Scientist: This target, a transcriptional regulator from Gammaproteobacteria, has a single tryptophan at the very end of its chain. Here are the sequences.

Target: MRAPAIYSPKQLANHLKLIRQKHALTQSELAAKVGIKQATISNFENNPDKSTLKTFFKLVQALELSLVLYEKNDIVDDVGNSKQKRSDW

Starting minibinder, 87 residues: GEEEEEEEEEEELEEFERVAREYLEDVRRANEQQLNYFRENVASGSIVFKSPEEEREFERNLREAGRELMREAREKVRRRRAALLAQ

A model of the two together, with the target as the first chain:
């Protein structure tokens, strides 16, 4: 299953919460892994607009994720076929 | 001439509307993909919520984030259309 495209901080936070739960981690357990307070993770998950990139990248590392940025016109079809490059018609 | 200028303005507006439709479609697809990710992982047992109420609350939050994003996307299109028409 292809990871969803993320367009907002709320979508990002919701997706990271899903991944934390997939790892069977509580907020407290994840906080302990990254050396921050549980409240910081709770705030990230519930109010990401007020959170920092520093917190975000700590979560990325702790959840064993990688950040990849795709340009819109380089998207490849997820069914094993290359989507043709967007024509500049 | 005046006829040539009208044709260029019509072409510019048509291109704007095409790009705007593609943008809004991309936002809609991203919202759909996030809900599908949620649903698939719940159905498979990869994600288990503490209670049915917590699962419903999470789904509401996903849908609200998607609606908020769509409202922001439509507002962006509206502002850019106004700017195009003002030049």
């Amino acid at each position: 299953m292809r990871a969803p495209a993320i367009y907002s901080p709320k979508q990002l936070a919701n997706h990271l919460k899903l991944i934390r739960q997939k790892h069977a981690l509580t907020q407290s357990e994840l906080a302990a892994k990254v050396g921050i307070k549980q409240a910081t993770i709770s705030n990230f998950e519930n109010n990401p607009d007020k959170s920092t990139l520093k917190t975000f990248f700590k979560l990325v590392q702790a959840l064993e994720l990688s950040l990849v940025l795709y340009e819109k016109n380089d998207i490849v079809d997820d069914v094993g076929n290359s989507k043709q490059k967007r024509s500049d018609w | 001439g005046e006829e040539e200028e009208e044709e260029e303005e019509e072409e510019e507006l048509e291109e704007f509307e095409r790009v705007a439709r593609e943008y809004l479609e991309d936002v809609r697809r991203a919202n759909e993909q996030q809900l599908n990710y949620f649903r698939e992982n719940v159905a498979s047992g990869s994600i288990v919520f503490k209670s049915p109420e917590e699962e419903r609350e999470f789904e509401r939050n996903l849908r609200e984030a998607g609606r908020e994003l769509m409202r922001e996307a439509r507002e962006k299109v509206r502002r850019r259309r106004a700017a195009l028409l003002a030049q």

How do the two meet?

Colleague: Two binder helices and their connecting loop lie against the target's N-terminal loop and the helix running through Q11 to K22. The structures are computer models, and every effect on binding is predicted from them rather than measured. Each design is compared with the parent, the best so far.

Scientist: What does E54D do, in the binder's second helix?

Colleague: Predicted binding is about the same. The glutamate only grazes target Q21, and the shorter aspartate has no lasting contact, so there seems little to lose. The parent stays.

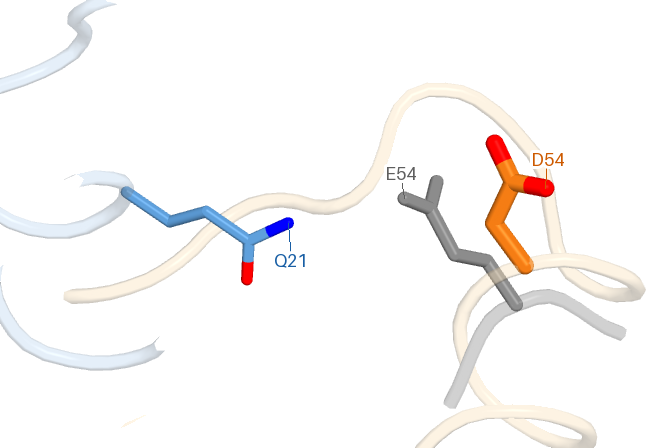
E54D near target Q21, with the old side chain gray, the new one orange and target residues blue. Throughout, dashed lines are the polar contacts of just the one model drawn; some don't hold up in repeat predictions, and the text doesn't count them.

Scientist: And E68A, further along that helix?

Colleague: It comes out level in the prediction and is not kept. Alanine gives up both packing and a salt bridge with target K10, which suggests that this charge pair contributes little.

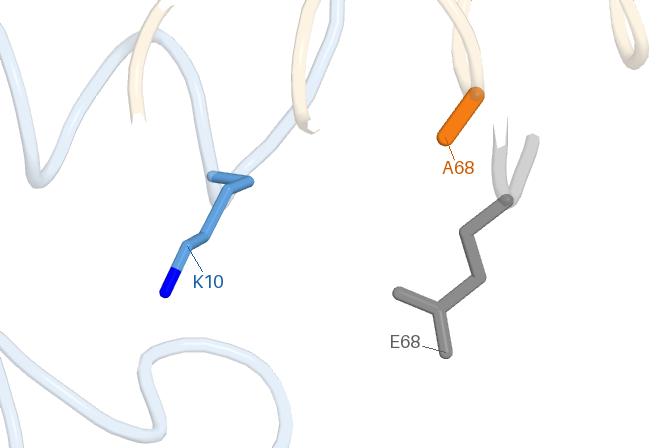
E68A beside target K10.

Scientist: What about E40S/L69D, one replacement in each helix?

Colleague: The predicted change is negligible, so the parent stands. Position 40 lets go of target M1, while position 69 trades packing on target Y7 for a hydrogen bond to S8. Binder E15 also meets target R86. Losses and gains may cancel.

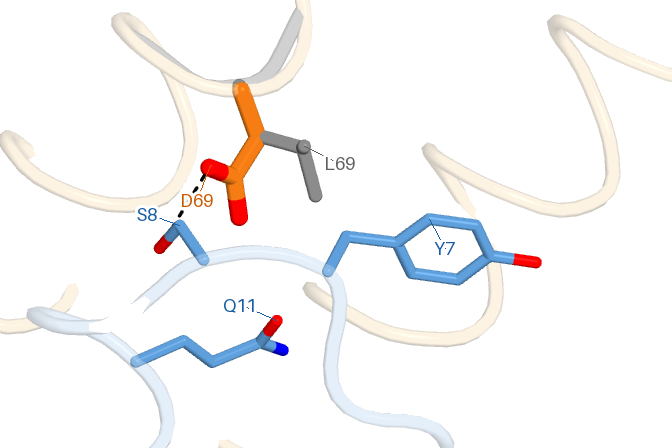
L69D with target Y7, S8 and Q11, the old binder overlaid on the new pose.

Scientist: How does A30S/E40N fare, both in the first helix?

Colleague: It is predicted to stabilize the complex and becomes the parent. Alanine rests against target A5 and Y7. Serine keeps the Y7 contact and adds hydrogen bonds to the A5 backbone and Q11, while N40 releases target M1. A small hydroxyl plausibly suits this spot, but the pose also shifts, and neither replacement can take sole credit.

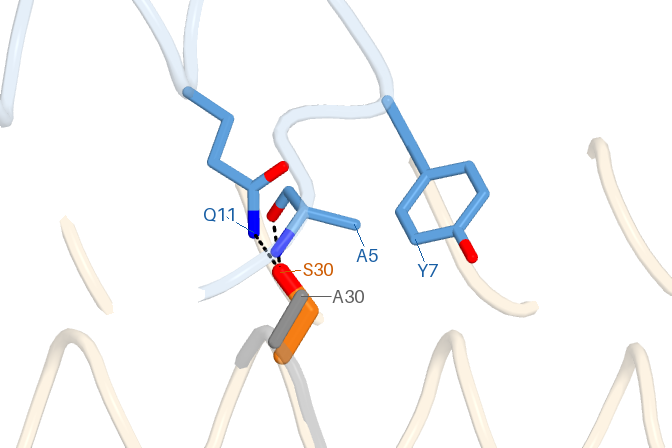
A30S with target A5, Y7 and Q11, the old binder overlaid on the new pose.

Scientist: What happens with F58W, in the second helix?

Colleague: That design comes out behind in the prediction and is dropped. Phenylalanine lies against target N14, K17 and L18, whereas tryptophan leaves N14 and reaches Q21. Binder V27 and L69 also lose target Y7, so the larger ring may disturb this parent's fit.

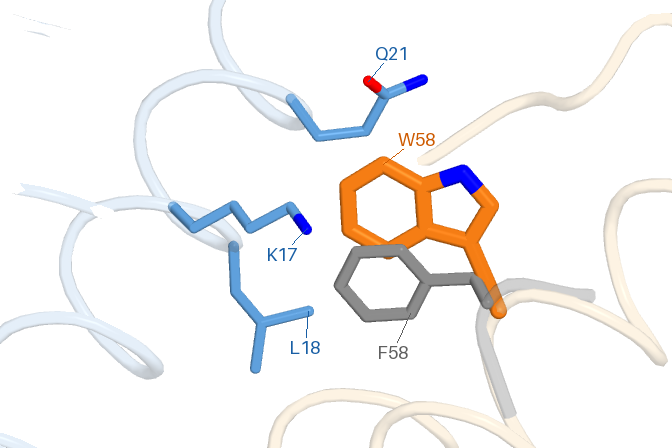
F58W with target K17, L18 and Q21, the old binder overlaid on the new pose.

Scientist: And F58E?

Colleague: It is predicted to destabilize the complex severely, and no reliable binding arrangement emerges. Although target K17 offers an opposite charge, glutamate probably cannot replace a ring covering L18 and the lysine's hydrocarbon stem. F58 stays.

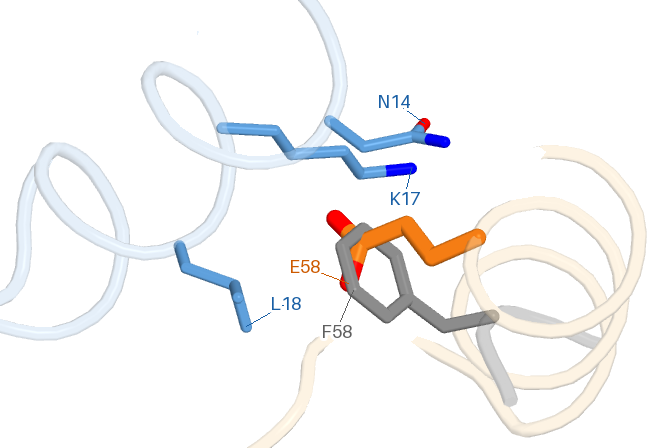
F58E with target N14, K17 and L18, the variant overlaid on the earlier pose.

Scientist: What does Q33F do, in the first helix?

Colleague: This replacement is predicted to boost binding and is carried forward. Glutamine packs against target P4, while phenylalanine reaches both P4 and H15. Aromatic rings sit well against proline and histidine, which likely explains the gain.

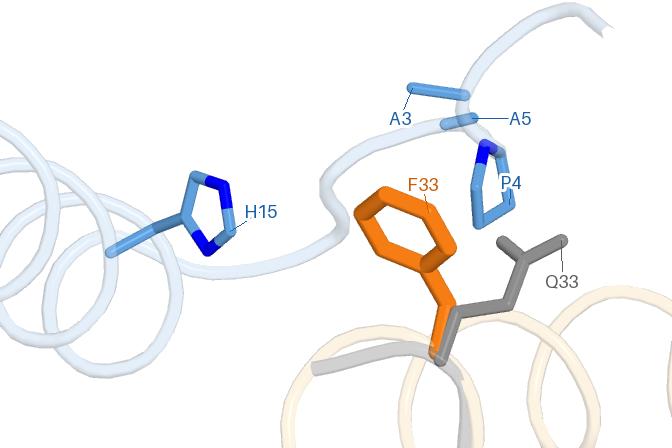
Q33F with target A3, P4, A5 and H15.

Scientist: How about S46D, in the connecting loop?

Colleague: Predicted binding hardly moves. Serine brushes target Q21 and K22, and aspartate settles against K22 without forming a salt bridge. The extra contact seems worth little, and the parent keeps its serine.

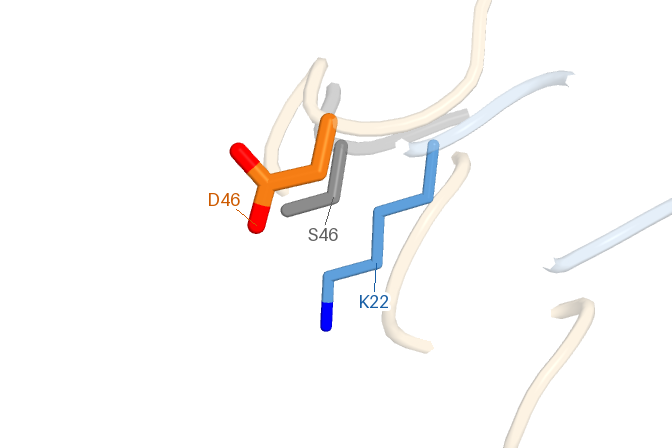
S46D beside target K22.

Scientist: And F49Y, in the same loop?

Colleague: It comes out ahead in the prediction and joins the parent. The ring still lies against target Q21, and tyrosine adds a hydrogen bond to it. That addition probably helps, even though binder N41 loses its hydrogen bond to target K22 and binder E68 loses its salt bridge.

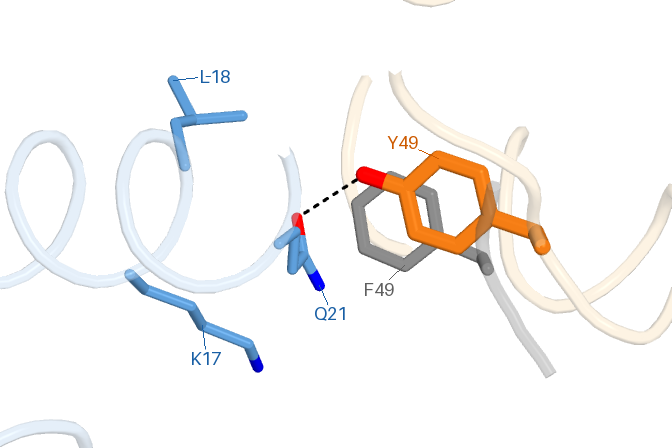
F49Y with target K17, L18 and Q21.

Scientist: What about D26N/F58W, spanning both helices?

Colleague: Together they are predicted to stabilize the complex, and both are kept. Position 26 goes from packing on target Y7 to hydrogen bonding with D88, an acid that aspartate would tend to repel. Position 58 moves from target K17 and L18 to N14 and K17. Since F58W alone falls behind on an earlier parent, the difference could lie in D26N or in the replacements kept since.

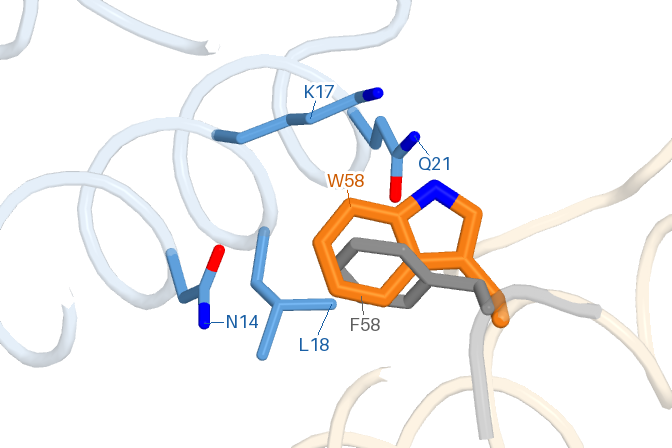
F58W with target N14, K17, L18 and Q21.

Scientist: How does L69I/R80Q do, both in the second helix?

Colleague: The pair is predicted to diminish binding sharply and is discarded. Isoleucine retains leucine's contacts with target Y7 and Q11 and adds S8. Glutamine, however, gives up arginine's packing on target W89 and merely skims I75. The pose shifts, and binder F16 also leaves W89. Uncovering that tryptophan may be the cost, though the replacements cannot be separated.

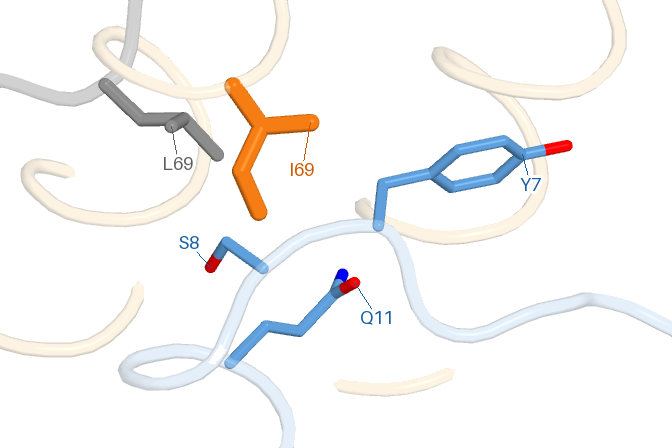
L69I with target Y7, S8 and Q11.

Scientist: And I47L/L69A, in the loop and second helix?

Colleague: That design comes out far behind in the prediction, with no trustworthy pose, so the parent stays. In the parent, I47 rests on target Q21 and K22, and L69 on target Y7 and Q11. Reshaping one hydrophobic side chain and trimming the other may loosen both patches, but either could be responsible.

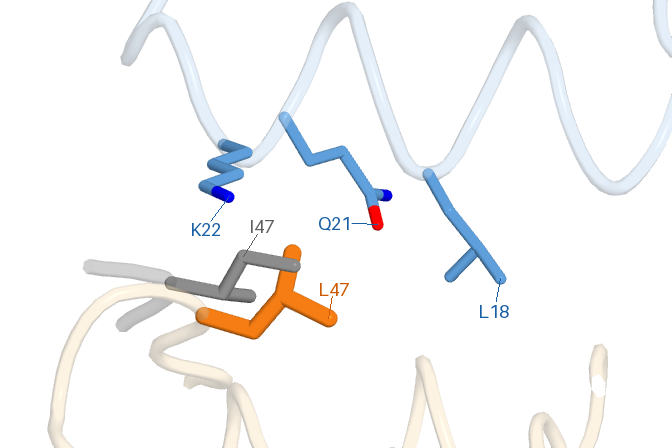
I47L with target L18, Q21 and K22.

Scientist: What does N61E do, in the second helix?

Colleague: It is predicted to boost binding and becomes the parent. Neither side chain has a steady hold on the target, so direct contacts do not explain it. Elsewhere, binder Q34 gains packing on target L18, and binder W58 gains a hydrogen bond to target Q21. The effect may be indirect.

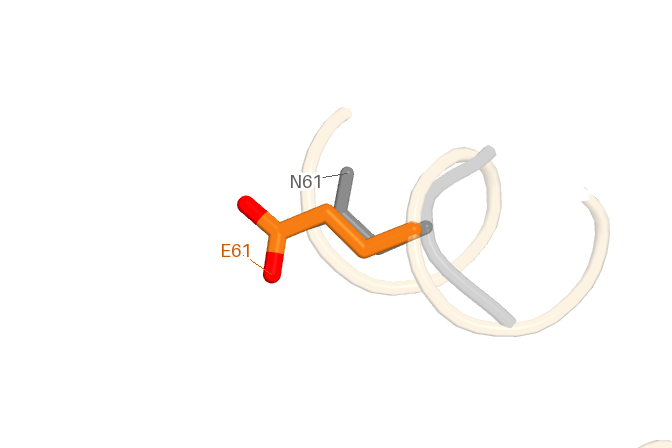
N61E, with no target residue near enough to draw.

Scientist: How about E22Q/L69Y, one in each helix?

Colleague: The complex is predicted to be strongly destabilized, and neither is kept. Position 22 loses its faint contacts with the target's tail. Tyrosine leaves target Y7, keeps Q11, reaches K10, and hydrogen bonds to N14 and the Q11 backbone. Meanwhile binder Y23 and N26 lose target D88, and binder Q34 loses its hydrogen bond to target H15. The new bonds apparently do not make up for the wider rearrangement.

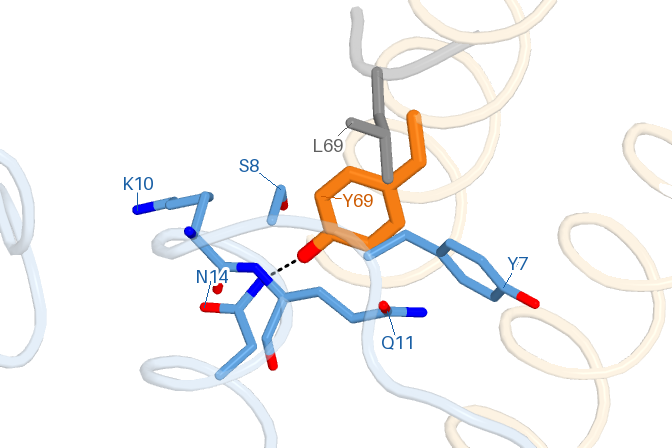
L69Y with target Y7, S8, K10, Q11 and N14.

Scientist: And N41D/S46L, where the first helix runs into the loop?

Colleague: This pair also comes out far behind in the prediction and is set aside. Position 41 still lies against target K22, and position 46 still only brushes it. These local contacts explain little, although farther away binder V19, Y23 and N26 lose contacts with target R86 or D88.

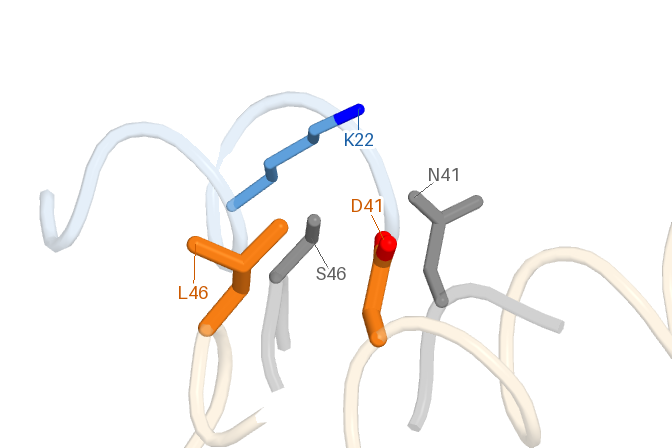
N41D/S46L beside target K22.

Scientist: What happens with S30Y, in the first helix?

Colleague: Predicted binding is greatly diminished, and the model finds no convincing pose. The parent's serine nestles against target P4 and Y7 while hydrogen bonding to the A5 backbone and Q11. Tyrosine has a hydroxyl too, but its ring is probably too bulky for that space. S30 stays.

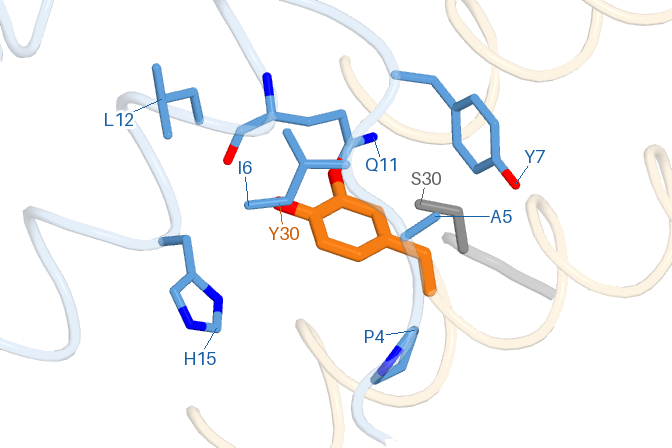
S30Y with target P4, A5, I6, Y7, Q11, L12 and H15.

Scientist: And S30G?

Colleague: It is predicted to destabilize the complex markedly, so serine stays again. Glycine makes only glancing contact with target P4, A5 and Q11, and both hydrogen bonds vanish. It also tends to weaken helices. Smallness alone appears insufficient here.

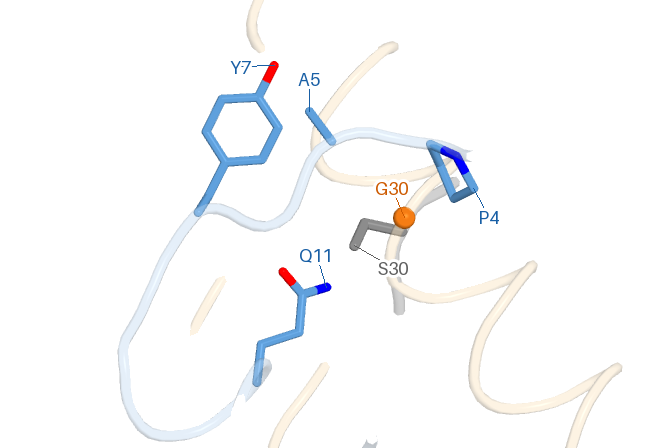
S30G with target P4, A5, Y7 and Q11.

Scientist: What about Y23L, earlier in that helix?

Colleague: That replacement is predicted to diminish binding heavily, leaves no dependable pose, and is not kept. Tyrosine touches target Y7, D88 and W89, linking the two ends of the target's chain. Leucine is hydrophobic but presumably lacks the reach and flat face to span them.

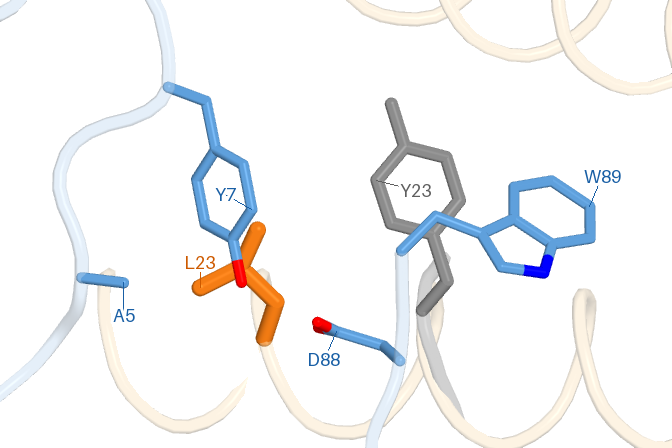
Y23L with target A5, Y7, D88 and W89, the variant overlaid on the earlier pose.

Scientist: How does V19D/R80F fare, one in each helix?

Colleague: It comes out roughly even in the prediction, and the parent remains. Aspartate gives up valine's packing on target R86 and W89, while phenylalanine takes over arginine's place against W89. That suggests position 80 can serve without a positive charge. Binder Y23 and N26 lose target D88 here too, so that loss need not bring a net penalty.

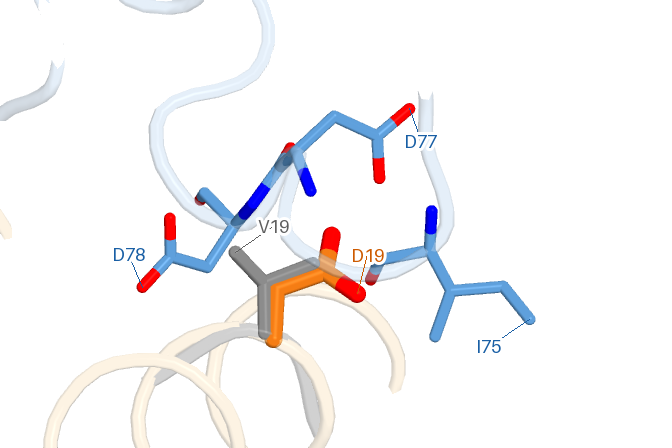
V19D with target I75, D77 and D78, the old binder overlaid on the new pose.

Scientist: Which design is best overall?

Colleague: The one carrying D26N/A30S/Q33F/E40N/F49Y/F58W/N61E. It comes out far ahead of the start in the prediction, with a confidently modelled interface.

Its sequence is: GEEEEEEEEEEELEEFERVAREYLENVRRSNEFQLNYFRNNVASGSIVYKSPEEEREWERELREAGRELMREAREKVRRRRAALLAQ

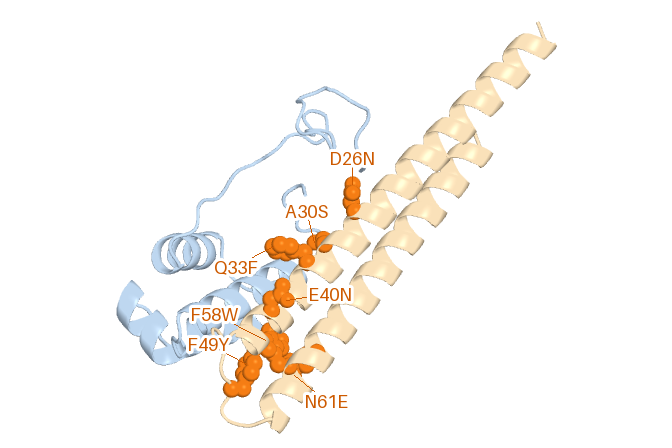
The final complex, with the target pale blue, the binder pale orange and side chains that differ from the start as orange spheres.

Scientist: So what does this target want from a binder?

Colleague: At the target's N-terminal loop, the predictions favor serine at binder position 30, small enough to fit and able to hydrogen bond, with phenylalanine at 33 against target P4 and H15. Along the target's helix, they favor an aromatic ring at binder position 58, with tryptophan's value depending on context, and tyrosine at 49 for target Q21. Binder Y37, F38 and L62 help cover target L18, though none is varied.

At the tail, they favor binder Y23 spanning target Y7 and W89, with binder F16, V19, A20, K76, V77 and a large side chain at 80 surrounding that tryptophan. Binder N26, I47 and L69 are reasonable to keep, though their evidence comes only from paired replacements, and E61 is favored without a clear contact to explain it.

The predictions argue against glycine or a bulky ring at binder position 30, an acid at 58 and leucine at 23. They favor close packing and well-placed hydrogen bonds, and give little weight to the salt bridge with target K10.